# A nanobody against a Providencia DUF3850 protein

The target, a DUF3850 domain-containing protein from Providencia: MAKHLLKIKPEYFEKILRKEKRAEFRHNDRNFLCTDILILQEIKLTCGSRQGGEYTGREITCVITDVTKVNDVYAELAHLPEFVMLSFLVVERRL

The starting nanobody: QVQLVESGGGLVQPGRSLRLSCAASGYTGRIFAMAWYRQAPGKQRELVASIIIVMFREYADSVKGRFTISRDNGKNTVYLQMNSLKPEDTAVYYCNVNDSEYWGQGTQVTVSS

In silico complex, binder last:
């Protein structure tokens, strides 16, 4: 069981809180496995910021329930960097 | 196909303890979440406790500190340890898996002097 820290924009953070969004679309840049923990750290982008954004202090902790590799579903995309759909359950909130 | 079998209920005096068990079978796929609900006569079924994988637990306010949900790692059996039982805990207790539509017969818990 590994922990993965991921940044998330406020709009998508709110959609997860409202139970409208239940999955994350990410580059397959690490070994995501079922039962791994996602810690989604809210980052707010500021206009003109040279640093790209500020951590708001809010976090959502999730358990990965499914990892769907895009290339397993759409083999014609194998020439592109691989993306994954990470389905999850929310288990904790720090708001 | 999917079967949920609750057990461990009974008639007990206030202040006593019971341990409920539920075995889930026939579920195709991984069970990430297991939960206990209860329903008293004339009331809606309410969540009592839930567990995600084997570690993230949540409890109704009315049972916090008295009830403990647990699960064997990788198994489809969930338990509810109920301590310091009160008459208001009297209900039929049901388990549930993955917030599904499947329900068993339940197990009756009666707390009475």
């Amino acid at each position: 069981m590994a922990k993965h820290l991921l940044k998330i924009k406020p709009e998508y953070f709110e959609k997860i809180l409202r139970k409208e969004k239940r999955a994350e679309f990410r580059h397959n840049d690490r070994n995501f496995l079922c039962t791994d923990i996602l810690i989604l750290q809210e980052i707010k982008l500021t206009c003109g910021s040279r640093q790209g954004g500020e951590y708001t202090g809010r976090e959502i902790t999730c358990v990965i329930t499914d990892v769907t590799k895009v290339n397993d579903v759409y083999a014609e995309l194998a020439h592109l960097p691989e993306f994954v759909m990470l389905s999850f359950l929310v288990v904790e909130r720090r708001l | 196909q999917v079967q949920l079998v609750e057990s461990g209920g009974g008639l007990v005096q206030p202040g006593r303890s019971l341990r409920l068990s539920c075995a889930a079978s026939g579920y195709t796929g991984r069970i990430f979440a297991m939960a206990w609900y209860r329903q008293a006569p004339g009331k809606q079924r309410e969540l009592v406790a839930s567990i995600i994988i084997v570690m993230f637990r949540e409890y109704a306010d009315s049972v916090k500190g008295r009830f403990t949900i647990s699960r064997d790692n990788g198994k489809n059996t969930v338990y509810l340890q109920m301590n310091s039982l009160k008459p208001e805990d009297t209900a039929v207790y049901y388990c549930n898996v993955n917030d599904s539509e499947y329900w068993g017969q339940g197990t009756q818990v009666t707390v009475s002097s």

The site lay mostly on target strands, where the hydrophobic Ile37, Val63, Leu89 and Val91 were accompanied by threonines and the charged Lys3 and Glu92. Initially, the binder's Phe32 in CDR1 rested on Thr65. In CDR2, Ile52 met Val91, Met55 met Met1, and Phe56 covered Ile37, Val63, Val91 and Glu92.

Structures and outcomes were computed rather than measured, each mutation's effect being inferred from how the predicted interface scored. Each trial modified the template, the best design so far. Numbering is sequential along each chain, and mutations always refer to the binder.

## Trial 1

Tyrosine in place of Phe32, phenylalanine in place of Ala33, histidine in place of Ile52 and leucine in place of Ile53 scored far below the template. No reliable pose emerged. Added bulk or polarity near the target's Thr65, Leu89 and Val91 may have interfered, but no single mutation could be blamed.

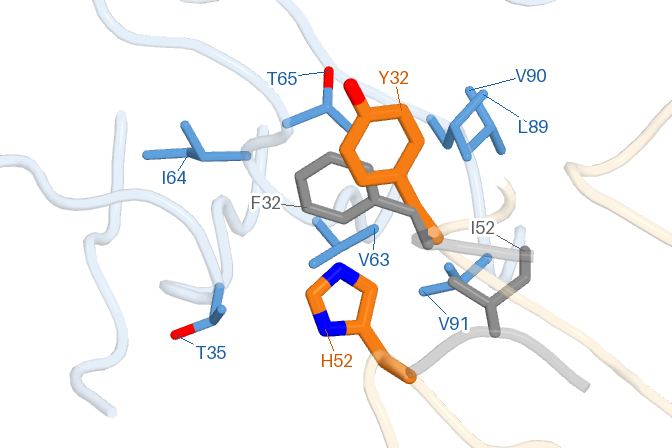
Tyr32 and His52 near target Thr65 and Val91, with old side chains gray, new ones orange and target residues blue. Dashes in these pictures mark polar contacts in a single prediction; the description keeps to bonds found in a majority of the models.

## Trial 2

With lysine in place of Arg30, isoleucine in place of Phe32, valine in place of Ile52 and phenylalanine in place of Ile53, the design fell far below the template. Its placement was uncertain. Losing the ring against the target's Thr65 was one possible cause among several.

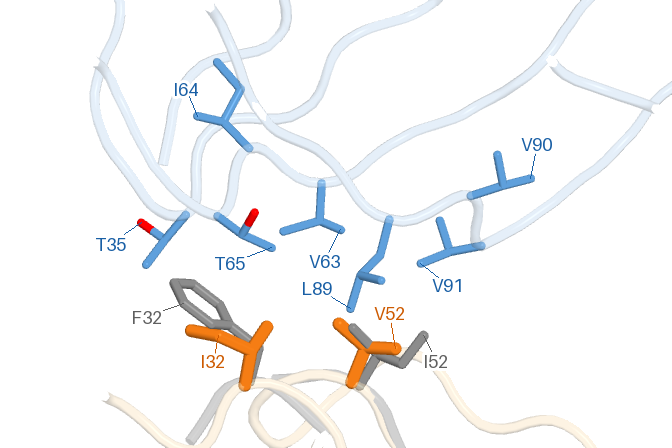
Ile32 and Val52 near target Val63, Thr65 and Val91.

## Trial 3

Asparagine in place of Asp99, in CDR3, scored far below the template. The aspartate had no steady target contact and the variant had no dependable pose, so contacts offered no explanation.

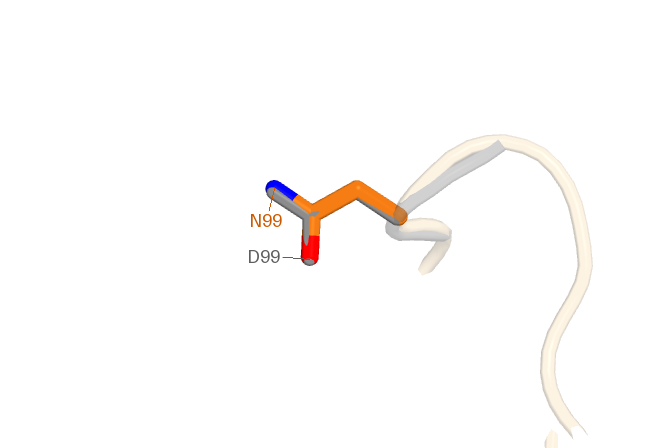
Asparagine in place of Asp99, overlaid on the template's pose, with no target residue close enough to draw.

## Trial 4

Isoleucine in place of Ala33, valine in place of both Ile52 and Ile53, and glutamate in place of Met55 together scored above the template, and all were carried forward. Ala33 had only grazed the target's Leu89, whereas Ile33 packed against it. Val52 kept Val91 and added Val63, Val53 made only light contacts, and Glu55 gave up Met1. Branched aliphatic side chains plausibly fitted this hydrophobic surface better, though credit belonged to the set.

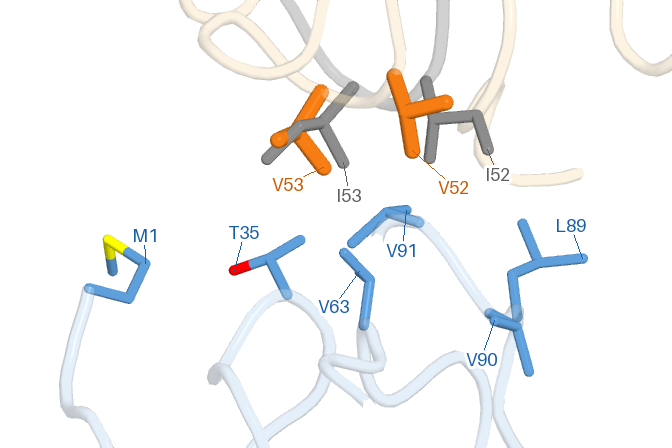
Val52 and Val53 near target Thr35, Val63 and Val91.

## Trial 5

Threonine in place of Phe32 sent the score far below the template. No credible pose remained, suggesting that a small polar side chain could not replace the broad ring lying on the target's Thr65.

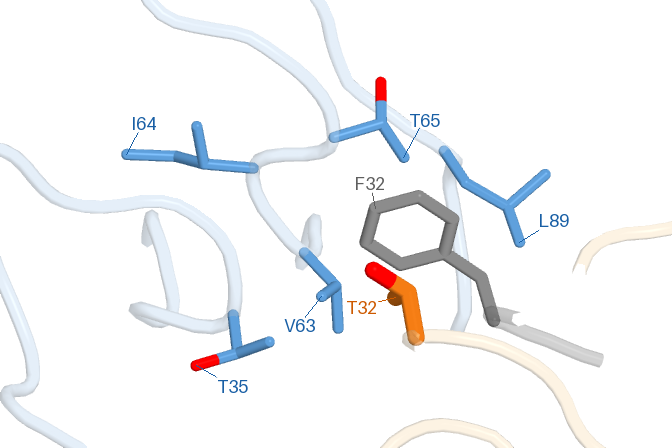
Threonine in place of Phe32, near target Val63 and Thr65.

## Trial 6

Aspartate in place of Gly29 scored below the template. Neither residue touched the target consistently, leaving the loss unexplained by contacts. CDR1 may have benefited from glycine's backbone freedom.

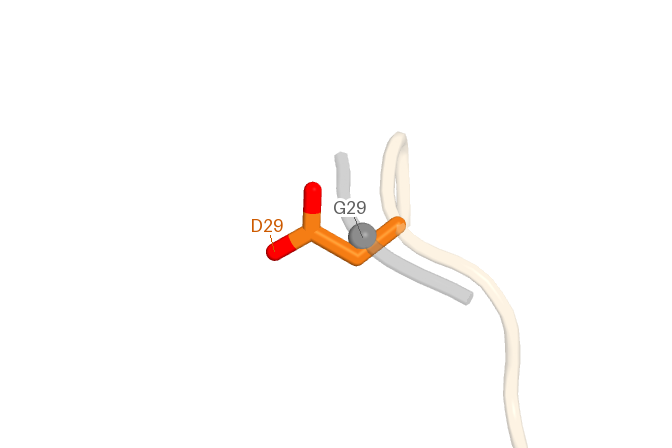
Aspartate in place of Gly29, with no target residue close enough to draw.

## Trial 7

Asparagine in place of Asp99, now alongside the trial 4 mutations, scored above the template and was kept. Where aspartate had lacked a steady partner, Asn99 formed a hydrogen bond to the backbone of the target's Val90. A neutral amide can both donate and accept such bonds, which suits an exposed strand edge.

The pose also shifted. The binder's Phe32 gained Cys34 and Val63, and Ile33 gained Val63, while Arg30 stopped packing on Thr35 and Phe56 left Val63 and Val91. The contrast with trial 3 suggested that asparagine's benefit depended on the surrounding packing.

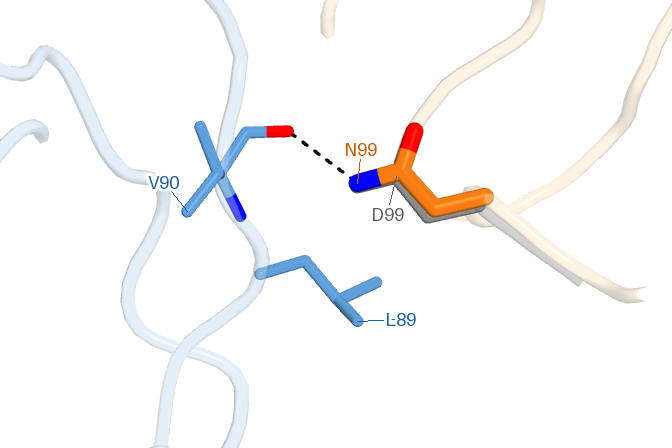
Asparagine in place of Asp99 near target Leu89 and Val90, with the old binder overlaid on the new pose.

## Trial 8

Asparagine in place of Phe32 scored far below the template, without a trustworthy pose. The ring had spanned the target's Cys34, Thr35, Val63 and Thr65, and a short amide probably offered too little nonpolar surface to do so.

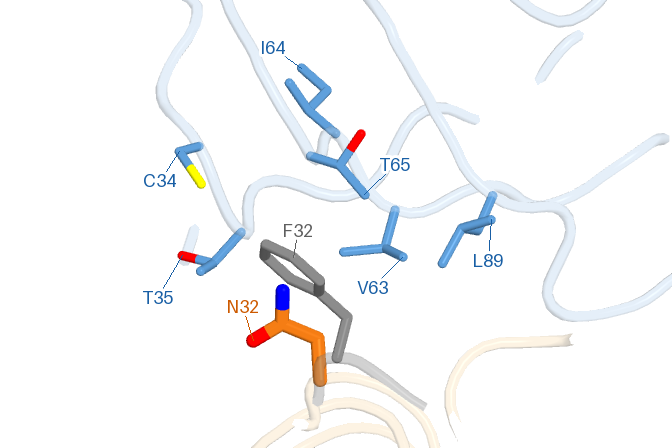
Asn32, overlaid on the template's pose, near target Cys34, Thr35, Val63 and Thr65.

## Trial 9

The variant with tyrosine in place of Asn99 landed far below the template and could not be placed reliably. A bulky phenol was presumably unable to reproduce the compact amide's hydrogen bond to the target's Val90 backbone.

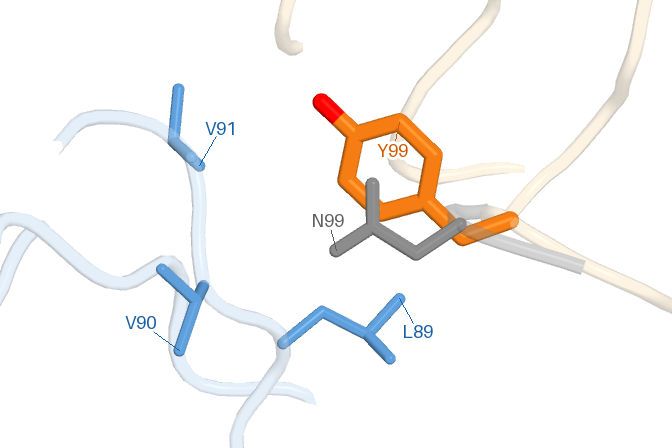
Tyrosine in place of Asn99, near target Leu89, Val90 and Val91.

## Trial 10

Tyrosine in place of both Arg30 and Phe56, glutamate in place of Phe32 and aspartate in place of Asn99 scored far below the template. The pose became uncertain. The set put charge at a packing position, undid trial 7 and altered the ring covering the target's Met1, Lys3, Ile37 and Thr61. These effects could not be separated.

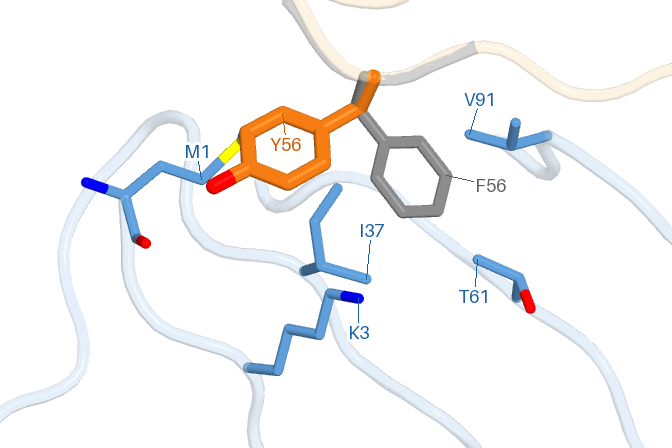
Tyr56, overlaid on the template's pose, near target Met1, Lys3, Ile37 and Thr61.

## Trial 11

Tyrosine in place of Ser50, in CDR2, left the design far below the template, with no convincing pose. Serine had only brushed the target's Val91, but that light contact apparently did not mean there was room for a ring.

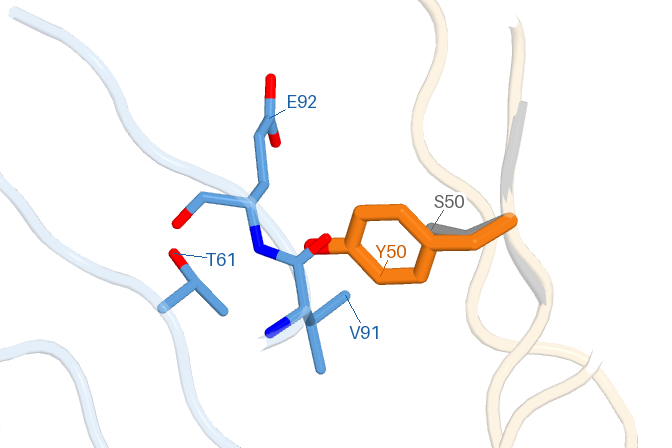
Tyr50, overlaid on the template's pose, near target Thr61, Val91 and Glu92.

## Trial 12

Histidine in place of Asn98 scored far below the template and yielded no dependable pose. Asparagine had packed on the target's Leu89. The larger imidazole may have fitted poorly there or disturbed the neighbouring Asn99.

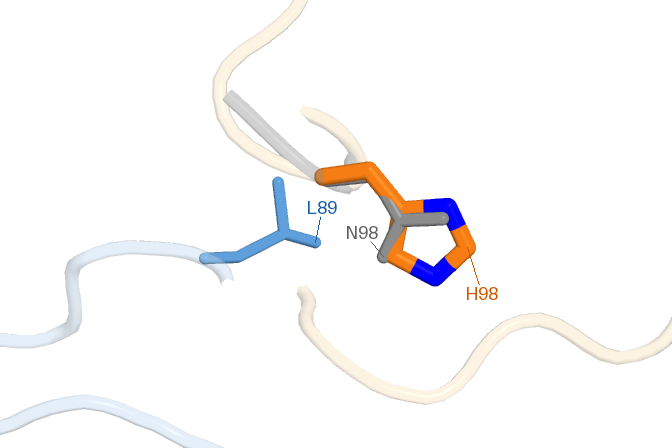
His98, overlaid on the template's pose, near target Leu89.

## Trial 13

Valine in place of both Arg30 and Glu55, tryptophan in place of Ile33 and phenylalanine in place of Val52 scored far below the template. No reliable pose was found. Ile33 and Val52 had shared the target's Val63 and Val91, so two rings could have crowded that patch. Changing Glu55, by then against Met1, or Arg30 might also have mattered.

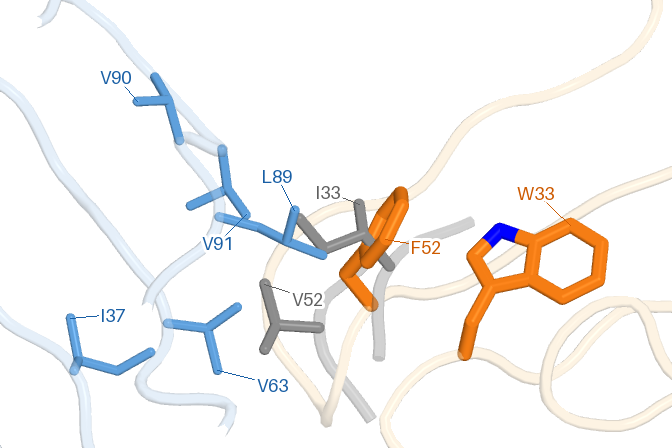
Trp33 and Phe52 near target Val63, Leu89 and Val91.

## Trial 14

Tryptophan in place of Val52 dropped the score far below the template, leaving the pose unresolved. This single mutation supported the idea that space over the target's Val63 and Val91 was limited.

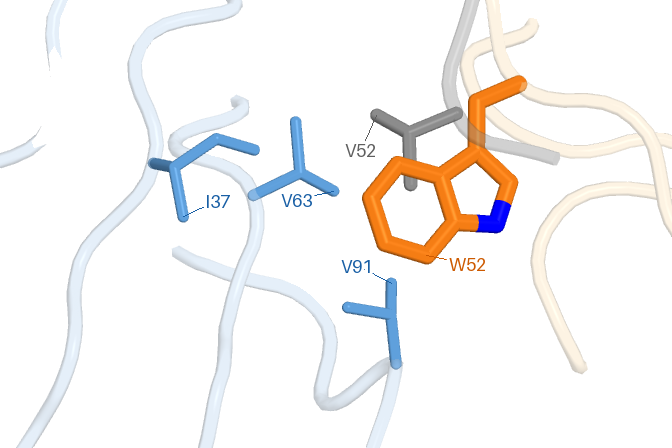
Tryptophan in place of Val52, near target Ile37, Val63 and Val91.

## Trial 15

Isoleucine in place of Glu58, in CDR2, scored far above the template and was adopted. Glutamate had formed a salt bridge with the target's Arg94 but also pressed against the like-charged Glu92. Isoleucine packed on both Glu92 and Val91. Elsewhere, the binder's Val53 gained Met1, and its Lys64 no longer lay near the similarly positive Arg94. Less repulsion and more nonpolar contact apparently outweighed the lost salt bridge.

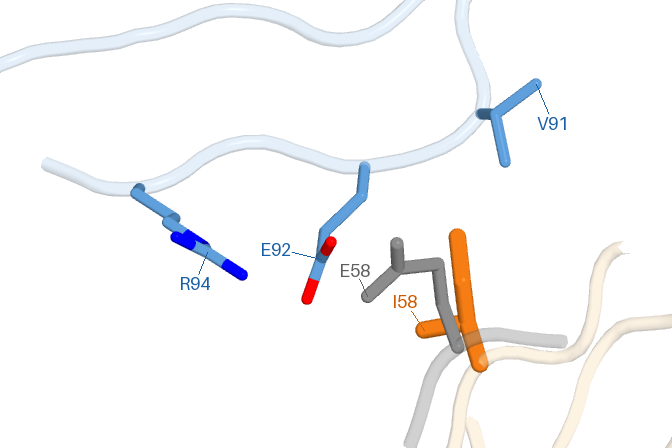
Isoleucine in place of Glu58, near target Val91, Glu92 and Arg94.

## Trial 16

Asparagine in place of Val53, aspartate in place of Phe56, serine in place of Asn98 and proline in place of Asn99 scored far below the template, with no credible pose. Two hydrophobic contacts to the target's Met1 turned polar, the residue against Leu89 shrank, and the amide bonded to Val90 disappeared. Any of these could have contributed.

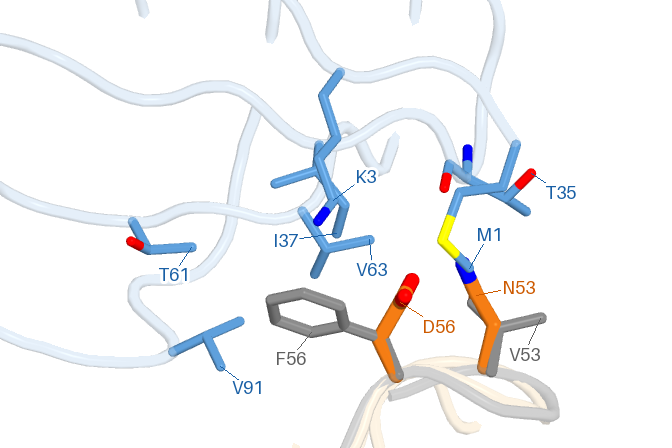
Asn53 and Asp56, overlaid on the template's pose, near target Met1, Thr35 and Ile37.

## What the target wants from a binder

The best design came from trial 15, scoring far above the start with a confidently predicted interface: QVQLVESGGGLVQPGRSLRLSCAASGYTGRIFIMAWYRQAPGKQRELVASIVVVEFRIYADSVKGRFTISRDNGKNTVYLQMNSLKPEDTAVYYCNVNNSEYWGQGTQVTVSS

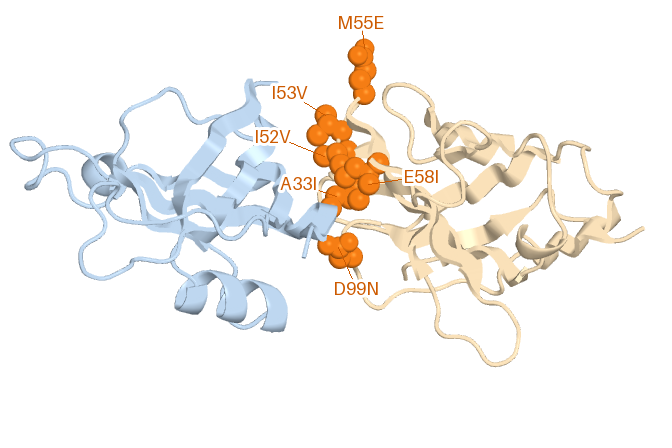
The final complex, with the target pale blue, the binder pale orange and side chains differing from the start as orange spheres.

The predictions favored compact aliphatic residues flanked by two phenylalanines. The binder's Ile33 and Val52 covered the target's Val63 and Val91, with Ile33 also reaching Leu89, while Val53 met Met1 and Thr35. Phe32 spanned Cys34, Thr35, Val63 and Thr65, and Phe56 covered Met1, Lys3, Ile37 and Thr61, although Phe56 was never changed alone.

Beside the target's Glu92, the predictions preferred hydrophobic Ile58 to an acid. In CDR3 they favored small amides, with Asn98 against Leu89 and Asn99 bonded to the Val90 backbone, the latter helping only after the trial 4 mutations. They disfavored small polar residues at binder position 32, aspartate at 29, and the rings tried at 50, 52, 98 and 99.